Client: The target is small ribosomal subunit protein uS15: MIDKQQVISDNAAGANDTGSTAVQVALLTARINNLAGHLQTNKKDKAGQRGLQLMNGQRRRLLKYLERTDYDAYIALTDKLGIRRGQRIVR

The starting antibody Fv, numbered sequentially along each chain, is: VH: EVQLVESGGGLVQPGRSLRLSCTASGFDLSLYSMSWVRQAPGKGLEWVAEITSFLDDYHTEYAESVKGRFTISRDDSKSIVYLQMNSLRTEDTALYYCTRIVSGLVPGSVYFYAAMDVWGKGTTVTVSS VL: DIQMTQSPSSVSASVGDRVTITCRASQSYRNNLNWYQQKPGKAPKLLIYAAKYLESGVPSRFSGSGSGTDFTLTISSLQPEDFASYFCQQDYGGIWTFGGGTKVEME

A model of the two together, with the target as the first chain:
Amino acid sequence: MIDKQQVISDNAAGANDTGSTAVQVALLTARINNLAGHLQTNKKDKAGQRGLQLMNGQRRRLLKYLERTDYDAYIALTDKLGIRRGQRIVR
Amino acid sequence: EVQLVESGGGLVQPGRSLRLSCTASGFDLSLYSMSWVRQAPGKGLEWVAEITSFLDDYHTEYAESVKGRFTISRDDSKSIVYLQMNSLRTEDTALYYCTRIVSGLVPGSVYFYAAMDVWGKGTTVTVSS
Amino acid sequence: DIQMTQSPSSVSASVGDRVTITCRASQSYRNNLNWYQQKPGKAPKLLIYAAKYLESGVPSRFSGSGSGTDFTLTISSLQPEDFASYFCQQDYGGIWTFGGGTKVEME
Repeated sequence: MIDKQQVISDNAAGANDTGSTAVQVALLTARINNLAGHLQTNKKDKAGQRGLQLMNGQRRRLLKYLERTDYDAYIALTDKLGIRRGQRIVR
Repeated sequence: EVQLVESGGGLVQPGRSLRLSCTASGFDLSLYSMSWVRQAPGKGLEWVAEITSFLDDYHTEYAESVKGRFTISRDDSKSIVYLQMNSLRTEDTALYYCTRIVSGLVPGSVYFYAAMDVWGKGTTVTVSS
Repeated sequence: DIQMTQSPSSVSASVGDRVTITCRASQSYRNNLNWYQQKPGKAPKLLIYAAKYLESGVPSRFSGSGSGTDFTLTISSLQPEDFASYFCQQDYGGIWTFGGGTKVEME
């Protein structure tokens, strides 16, 4: 069971775009984990498989936005959620 | 039954290549991150490489000792994970385990854990002149 | 990278003894510390995840504790099947590090 209020309070950094983005990523990550666990025992759930792909795409886009707009928040959030970061190409 | 079976080990000379395979059964490989861990005779455990699922864009990481020489890959349609080992050295001699990585919410928390919950029996690689 | 220092490297003990194994991380990260058991000739087996949670089927005589950089595995009353090697492990951004291991041997 996802405690949305706990996720919101633990990830909010105030009333700004990056705080809202961090909350959305955290909620998506919890939902992705729950759905992936469900799909292990419900392999024929095609709607669930499609939903997982969509949520993952949304999370990816939000993470890219956060990385561009608030790198410190991006690092803190991915560390908290255990999300693997790609190699950053620095030139 | 959840199972990982490694194959492809053997005796090879330094500088040669070898490819290990890990066949997964009893679960949907596509939803899991996977790794290779090795153990030299009489020694401890050494992590070698990780490949994530599509959820983290098939991200790969390597131990510094193998970076540039080893490549982890996966074919989810065949339920197989590979470890391509190039430029082998005597210090690569070990029993190589395939592992499954499970992750989830820590109870009562917003933090995620990860652990290697399923291990194969391993396949032996011996690099010797 | 996080370095994991595990101690002791070995311990001689008798059935019924309390055994304590420690693991120290070079820096604090997420308390995502795991413990594995490896019996001779066998693959490792997950015992404890996230510092203190028992994997399914693990006897309650095993317990984990600690946070930050200092972690402990305790076997409250050693049984014959517990003579094995034990490894701590932590994940740091996709880089996994094992402790050096502790061999628990019959006295």

Consultant: All structures and binding effects here are computed predictions, not experimental measurements.

Client: What does VH Phe27→Ser do? This CDR-H1 phenylalanine only grazes target Gln40 and Lys43.

Consultant: It is predicted to be neutral, so the starting design remains the running best. Serine grazes the same pair, suggesting that the ring adds little to the interface.

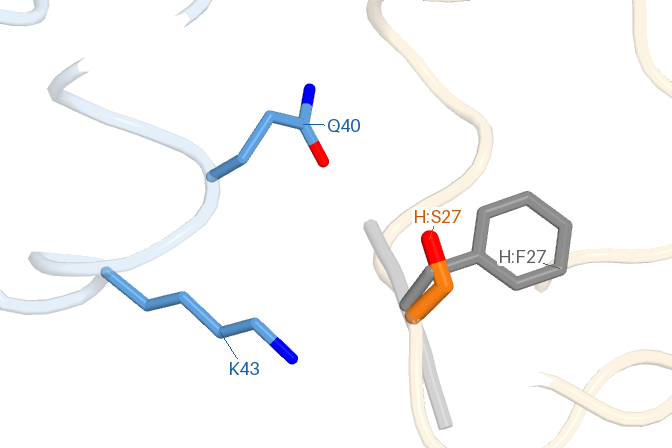
VH Phe27→Ser, with the old side chain gray, the new one orange, and target Gln40 and Lys43 blue. Dashes in these pictures mark polar contacts in a single prediction; the text goes by what most predictions agree on, which may be fewer bonds.

Client: How about VH Thr52→Glu, Asp57→Pro and Gly104→Lys together? Thr52 rests against target Arg84, Asp57 forms a salt bridge with target Arg60, and Gly104 skims target Asn33.

Consultant: Computed binding goes down sharply, and the variant is dropped. It has no reliable placement on the target. Losing the salt bridge or constraining CDR-H2 with proline could contribute, but no substitution can be singled out.

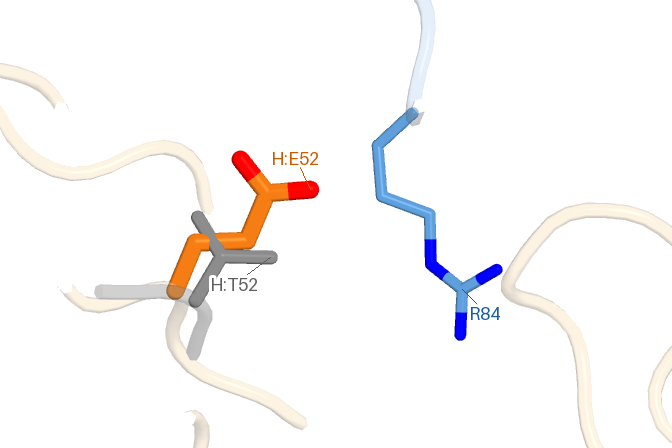
VH Thr52→Glu near target Arg84, with the variant overlaid on the earlier design's pose.

Client: VH Ala114, in CDR-H3, makes no consistent target contact. What happens with Ala114→His?

Consultant: This variant scores above the running best and replaces it. Histidine hydrogen-bonds to the backbone of target Gly82 and lies against Gly82 and Arg84. Its polar ring probably spans a gap that alanine cannot.

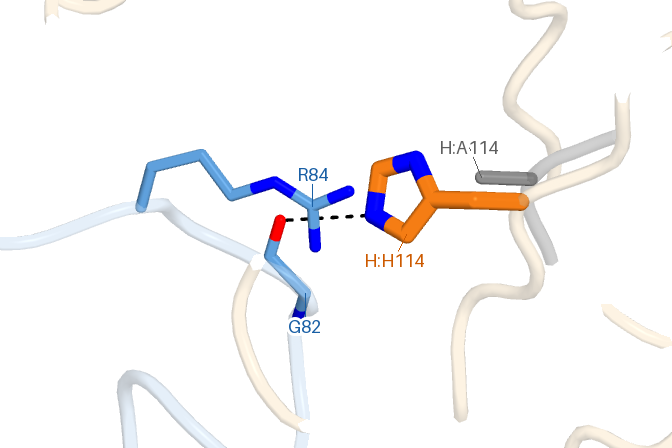
VH Ala114→His beside target Gly82 and Arg84.

Client: And VL Asp91→Leu, where the CDR-L3 aspartate forms a salt bridge with target Arg84?

Consultant: Predicted binding is much weaker, so aspartate stays. Leucine touches target Arg84 but cannot pair with its charge, and polar contacts to target Gln40, Arg59 and Asp79 also disappear. Those losses may explain the cost in this background.

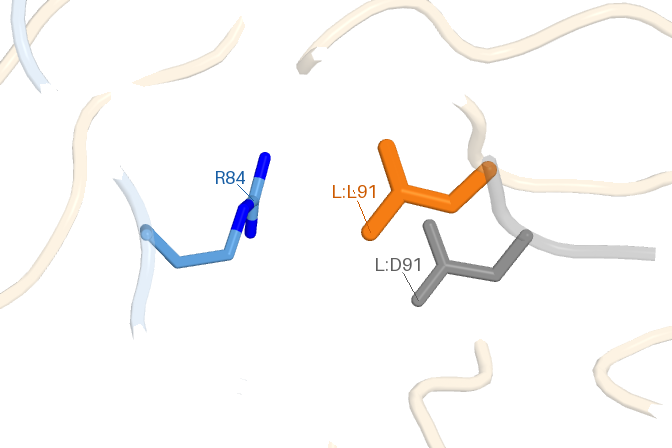
VL Asp91→Leu next to target Arg84.

Client: VL Tyr29, in CDR-L1, lies against target Asp79 and hydrogen-bonds to it. How does Tyr29→Ala fare?

Consultant: It is predicted to be strongly deleterious and is not kept. The modelled complex is too uncertain to show new contacts. Such a small side chain may leave the loop poorly supported.

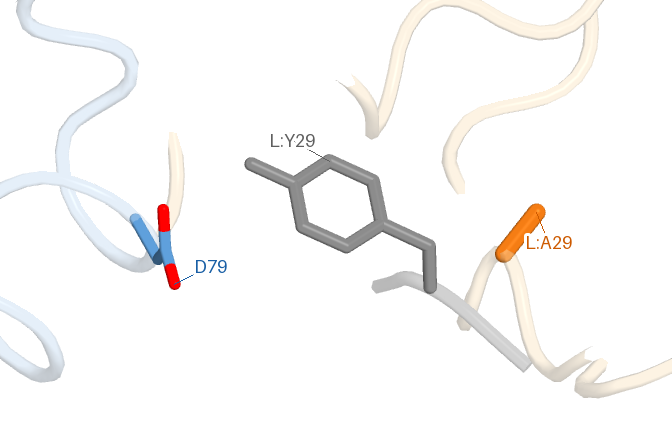
VL Tyr29→Ala near target Asp79, superimposed on the earlier design's pose.

Client: What about VH Asp28→Ile? The aspartate's link to the target is a backbone hydrogen bond with Gln40.

Consultant: Computed binding goes up, making this the running best. Isoleucine keeps that bond and nestles against target Leu39, Gln40 and Lys43, while VH Leu31 gains contact with target Ala36. The benefit may come less from the added packing than from removing a carboxylate, which is costly to shield from water.

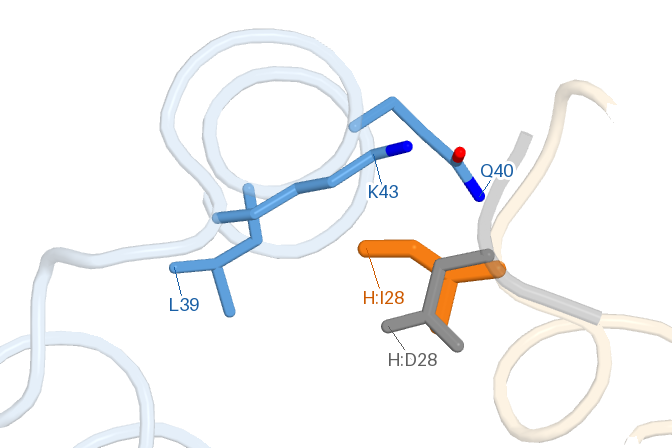
VH Asp28→Ile among target Leu39, Gln40 and Lys43.

Client: Suppose VH Phe27→His, VH Leu55→Asn and VL Arg30→Ile are combined. Leu55 sits against target Ile32, Leu52 and Asn56, with a backbone hydrogen bond to Arg59. Phe27 only brushes target Gln40, and Arg30 target Ala76, Asp79 and Lys80.

Consultant: The variant is far inferior by the score and is discarded. No dependable binding arrangement emerges. Polar asparagine may suit leucine's hydrophobic patch poorly, though its effect is not isolated.

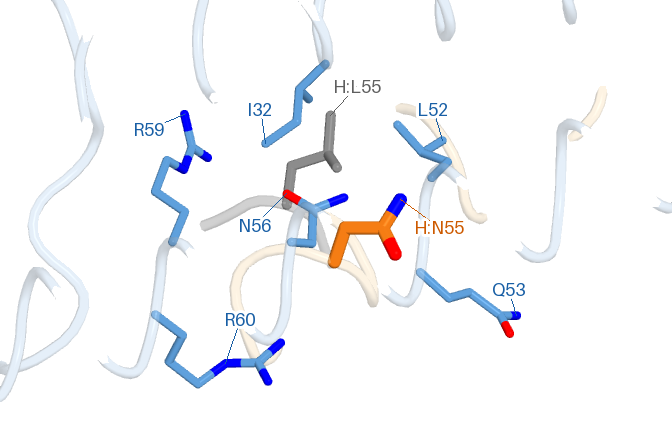
VH Leu55→Asn facing target Ile32, Leu52, Asn56 and Arg59.

Client: What if that same CDR-H2 leucine changes alone, as VH Leu55→His?

Consultant: That scores far below the running best, so leucine stays. Histidine retains target Ile32, Asn56 and the bond to Arg59 but loses Leu52, and CDR-H3 loses contacts with target Lys80. A flat, polar ring probably fits this patch less well than an aliphatic side chain.

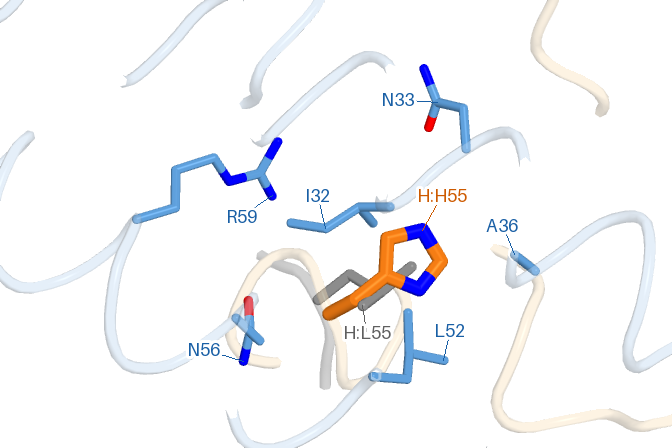
VH Leu55→His near target Ile32, Leu52, Asn56 and Arg59.

Client: VH Phe112 touches target Leu81 and shares a backbone-to-backbone hydrogen bond with target Lys80. What does Phe112→Tyr do?

Consultant: Predicted binding is stronger, and tyrosine joins the running best. It makes the same contacts despite its added hydroxyl, so they do not explain the gain.

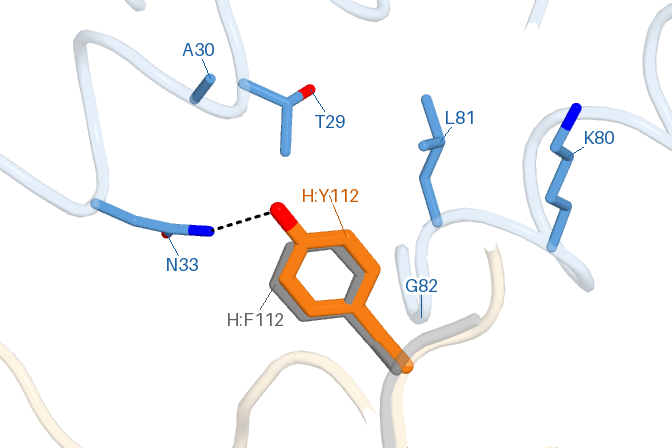
VH Phe112→Tyr with target Asn33, Lys80 and Leu81.

Client: How about VL Tyr29→Arg, at the tyrosine that hydrogen-bonds to target Asp79?

Consultant: Computed binding is about level, and tyrosine is retained. Arginine has no lasting target contact, so that bond looks dispensable. Given the alanine result, side-chain bulk may matter more here.

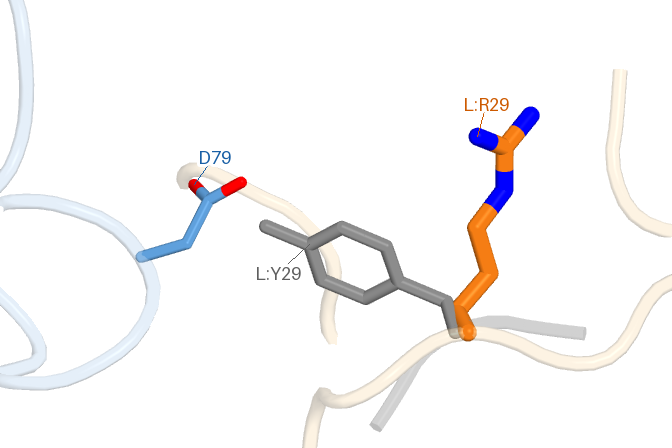
VL Tyr29→Arg near target Asp79.

Client: And VH Ile28→Ser, where isoleucine lies against target Leu39, Gln40 and Lys43?

Consultant: The substitution is predicted to be neutral, leaving isoleucine in place. Serine keeps only the backbone bond to target Gln40. This supports the idea that removing aspartate matters more than adding hydrophobic contact.

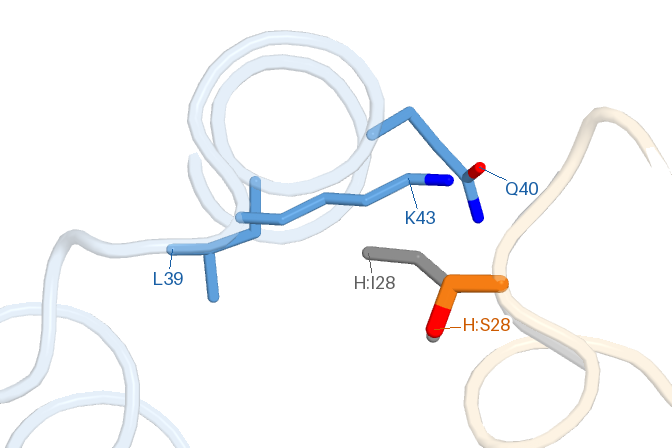
VH Ile28→Ser beside target Leu39, Gln40 and Lys43.

Client: What comes of VH Ile28→Leu, VH Leu55→Phe and VL Trp96→Arg together? Ile28 has those same contacts, Leu55 meets target Ile32, Leu52 and Asn56, and Trp96 just reaches target Arg84.

Consultant: Predicted binding is far weaker, and none is carried forward. The binder cannot be placed with confidence. Phenylalanine might crowd the patch, or the new arginine might repel target Arg84, but the causes cannot be separated.

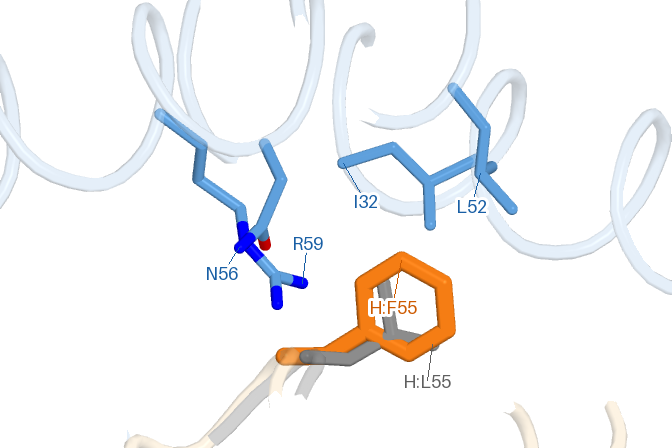
VH Leu55→Phe facing target Ile32, Leu52, Asn56 and Arg59.

Client: What about VH Ile28→Val alone, beside target Leu39, Gln40 and Lys43?

Consultant: It scores about the same as the running best, which stands. The shorter valine loses target Leu39 but keeps Gln40, Lys43 and the backbone bond, so reaching Leu39 seems unnecessary.

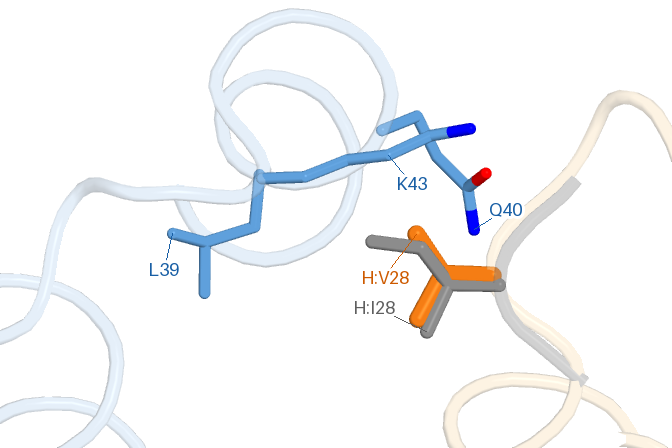
VH Ile28→Val with target Leu39, Gln40 and Lys43.

Client: Consider VH Ser103→Leu, VH Val110→Glu and VL Asp91→Leu together. Ser103 has no persistent target contact, Val110 touches target Asp10 and Lys80, and Asp91 pairs with target Arg84.

Consultant: This variant is superior by the score, and all three substitutions enter the running best. VH Leu103 reaches target Gly82. VH Glu110 forms a salt bridge with target Lys80, although it sits near the like-charged Asp10. VL Leu91 rests on target Arg84, whose backbone gains a hydrogen bond from VH Asp56. Since Leu91 alone is predicted to be strongly deleterious in an earlier background, its effect may depend on context or be outweighed here. No single substitution can take the credit.

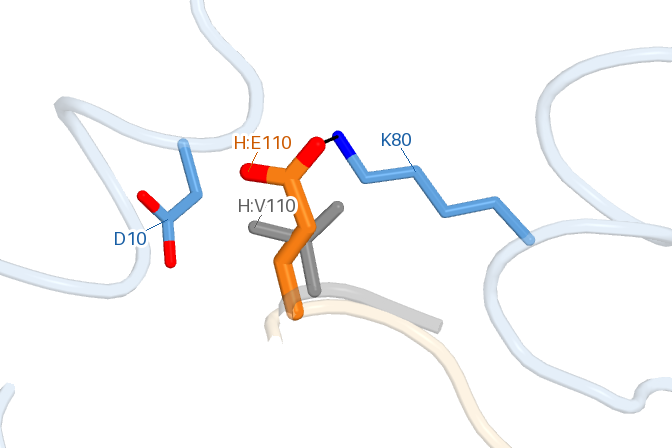
VH Val110→Glu near target Asp10 and Lys80.

Client: How do VH Ile28→Thr, Tyr111→Leu and Tyr112→Phe fare together? Ile28 still meets target Leu39, Gln40 and Lys43. Tyr111 leans on target Lys80, while Tyr112 bonds to that lysine's backbone and touches target Leu81.

Consultant: Computed binding goes down, so the variant is set aside. VH Thr28 hydrogen-bonds to target Gln40, but VH Leu111 has no stable contact, and VH Phe112 keeps target Leu81 without the backbone bond. A looser hold around target Lys80 is a plausible cause, though the effects are entangled.

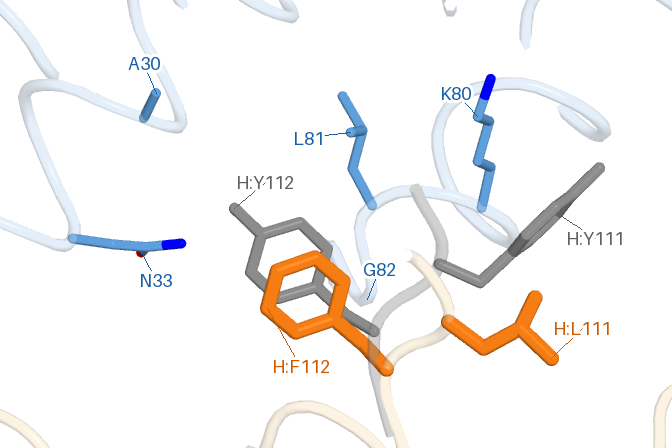
VH Tyr112→Phe and Tyr111→Leu near target Lys80, Leu81 and Gly82.

Client: VH Tyr32 now makes only glancing contact with target Gln40. What does Tyr32→Asn do?

Consultant: Predicted binding is essentially unchanged, and tyrosine stays. Asparagine hydrogen-bonds to target Gln40, which may merely replace a bond to water.

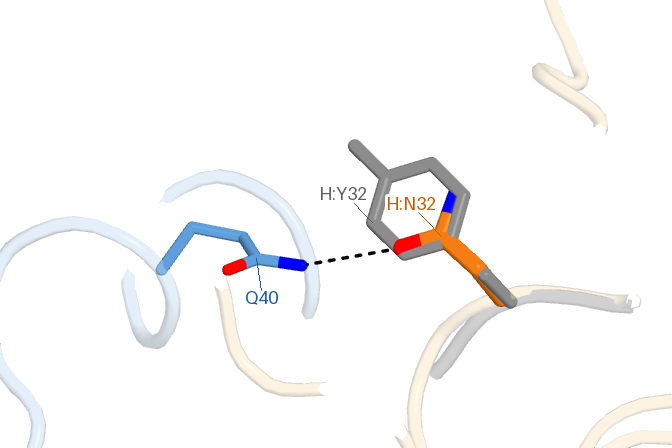
VH Tyr32→Asn beside target Gln40.

Client: And the reversion VH Glu110→Val, at the glutamate paired with target Lys80 near Asp10?

Consultant: The two designs are comparable by the score, so glutamate remains. Valine touches both target residues without the salt bridge or the like-charge encounter, effects that may roughly cancel. Glutamate is therefore unlikely to account for the earlier combined gain.

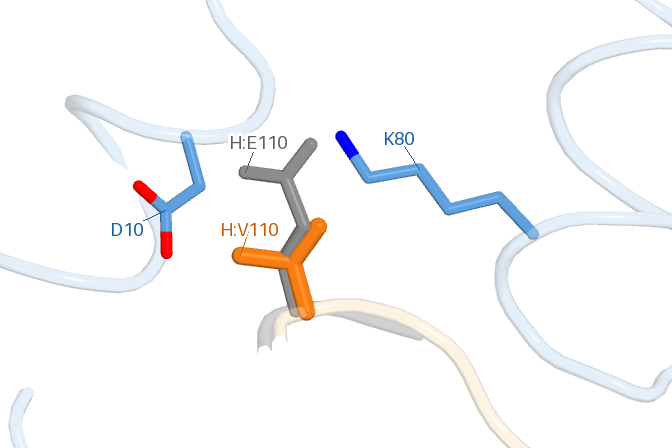
VH Glu110→Val with target Asp10 and Lys80.

Client: What happens with VH Phe54→Leu? The ring lies against target Leu52 and Gln53.

Consultant: Computed binding holds about steady, and phenylalanine is kept. Leucine only brushes target Asn56, while VH Leu55 regains a backbone hydrogen bond to target Arg59, perhaps offsetting the lost packing.

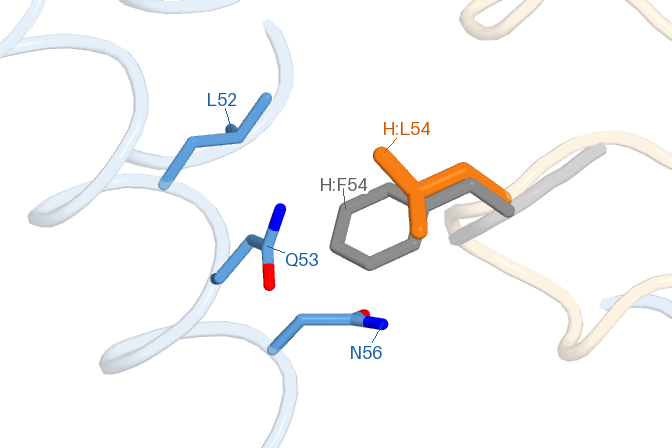
VH Phe54→Leu near target Leu52, Gln53 and Asn56.

Client: Which design is best overall?

Consultant: It carries VH Asp28→Ile, Ser103→Leu, Val110→Glu, Phe112→Tyr and Ala114→His, plus VL Asp91→Leu. Its predicted binding is far stronger than the starting design's, and its interface is modelled with confidence. Its sequence is: VH: EVQLVESGGGLVQPGRSLRLSCTASGFILSLYSMSWVRQAPGKGLEWVAEITSFLDDYHTEYAESVKGRFTISRDDSKSIVYLQMNSLRTEDTALYYCTRIVLGLVPGSEYYYHAMDVWGKGTTVTVSS VL: DIQMTQSPSSVSASVGDRVTITCRASQSYRNNLNWYQQKPGKAPKLLIYAAKYLESGVPSRFSGSGSGTDFTLTISSLQPEDFASYFCQQLYGGIWTFGGGTKVEME

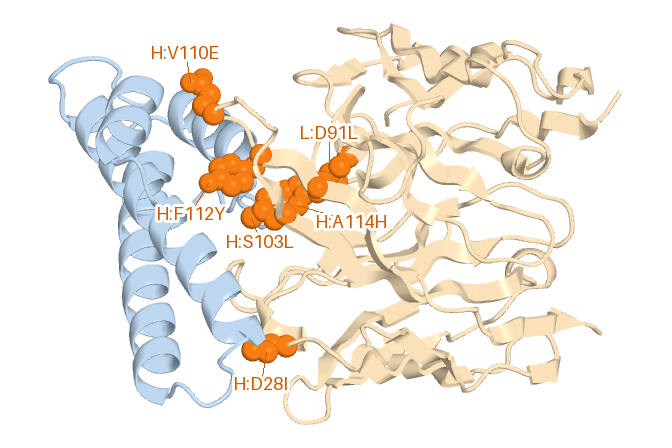
The whole final complex, with the target pale blue, the binder pale orange, and side chains that differ from the start as orange spheres.

Client: What does this target want from a binder?

Consultant: The predictions favor aliphatic leucine at VH 55, against the target's helical Ile32, Leu52 and Asn56. Along target Lys80 to Arg84, they favor tyrosine at VH 112 and a hydrogen-bonding histidine at VH 114. Acidic VH Glu50 and Asp57 pair with target Arg84 and Arg60, though neither is tested alone. Leucines at VH 103 and VL 91 are supported only in combination.

VH 28 seems to want an uncharged residue, with isoleucine, valine and serine scoring alike, and VL 29 a large one, such as tyrosine or arginine. VH 27, 32, 54 and 110 tolerate the single substitutions tried, so an extra hydrogen bond or salt bridge need not raise computed binding.

The predictions argue against histidine at VH 55, aspartate at VH 28, alanine at VL 29, and swapping VL Asp91 for leucine on its own. Asparagine and phenylalanine at VH 55 are also suspect, though seen only alongside other substitutions.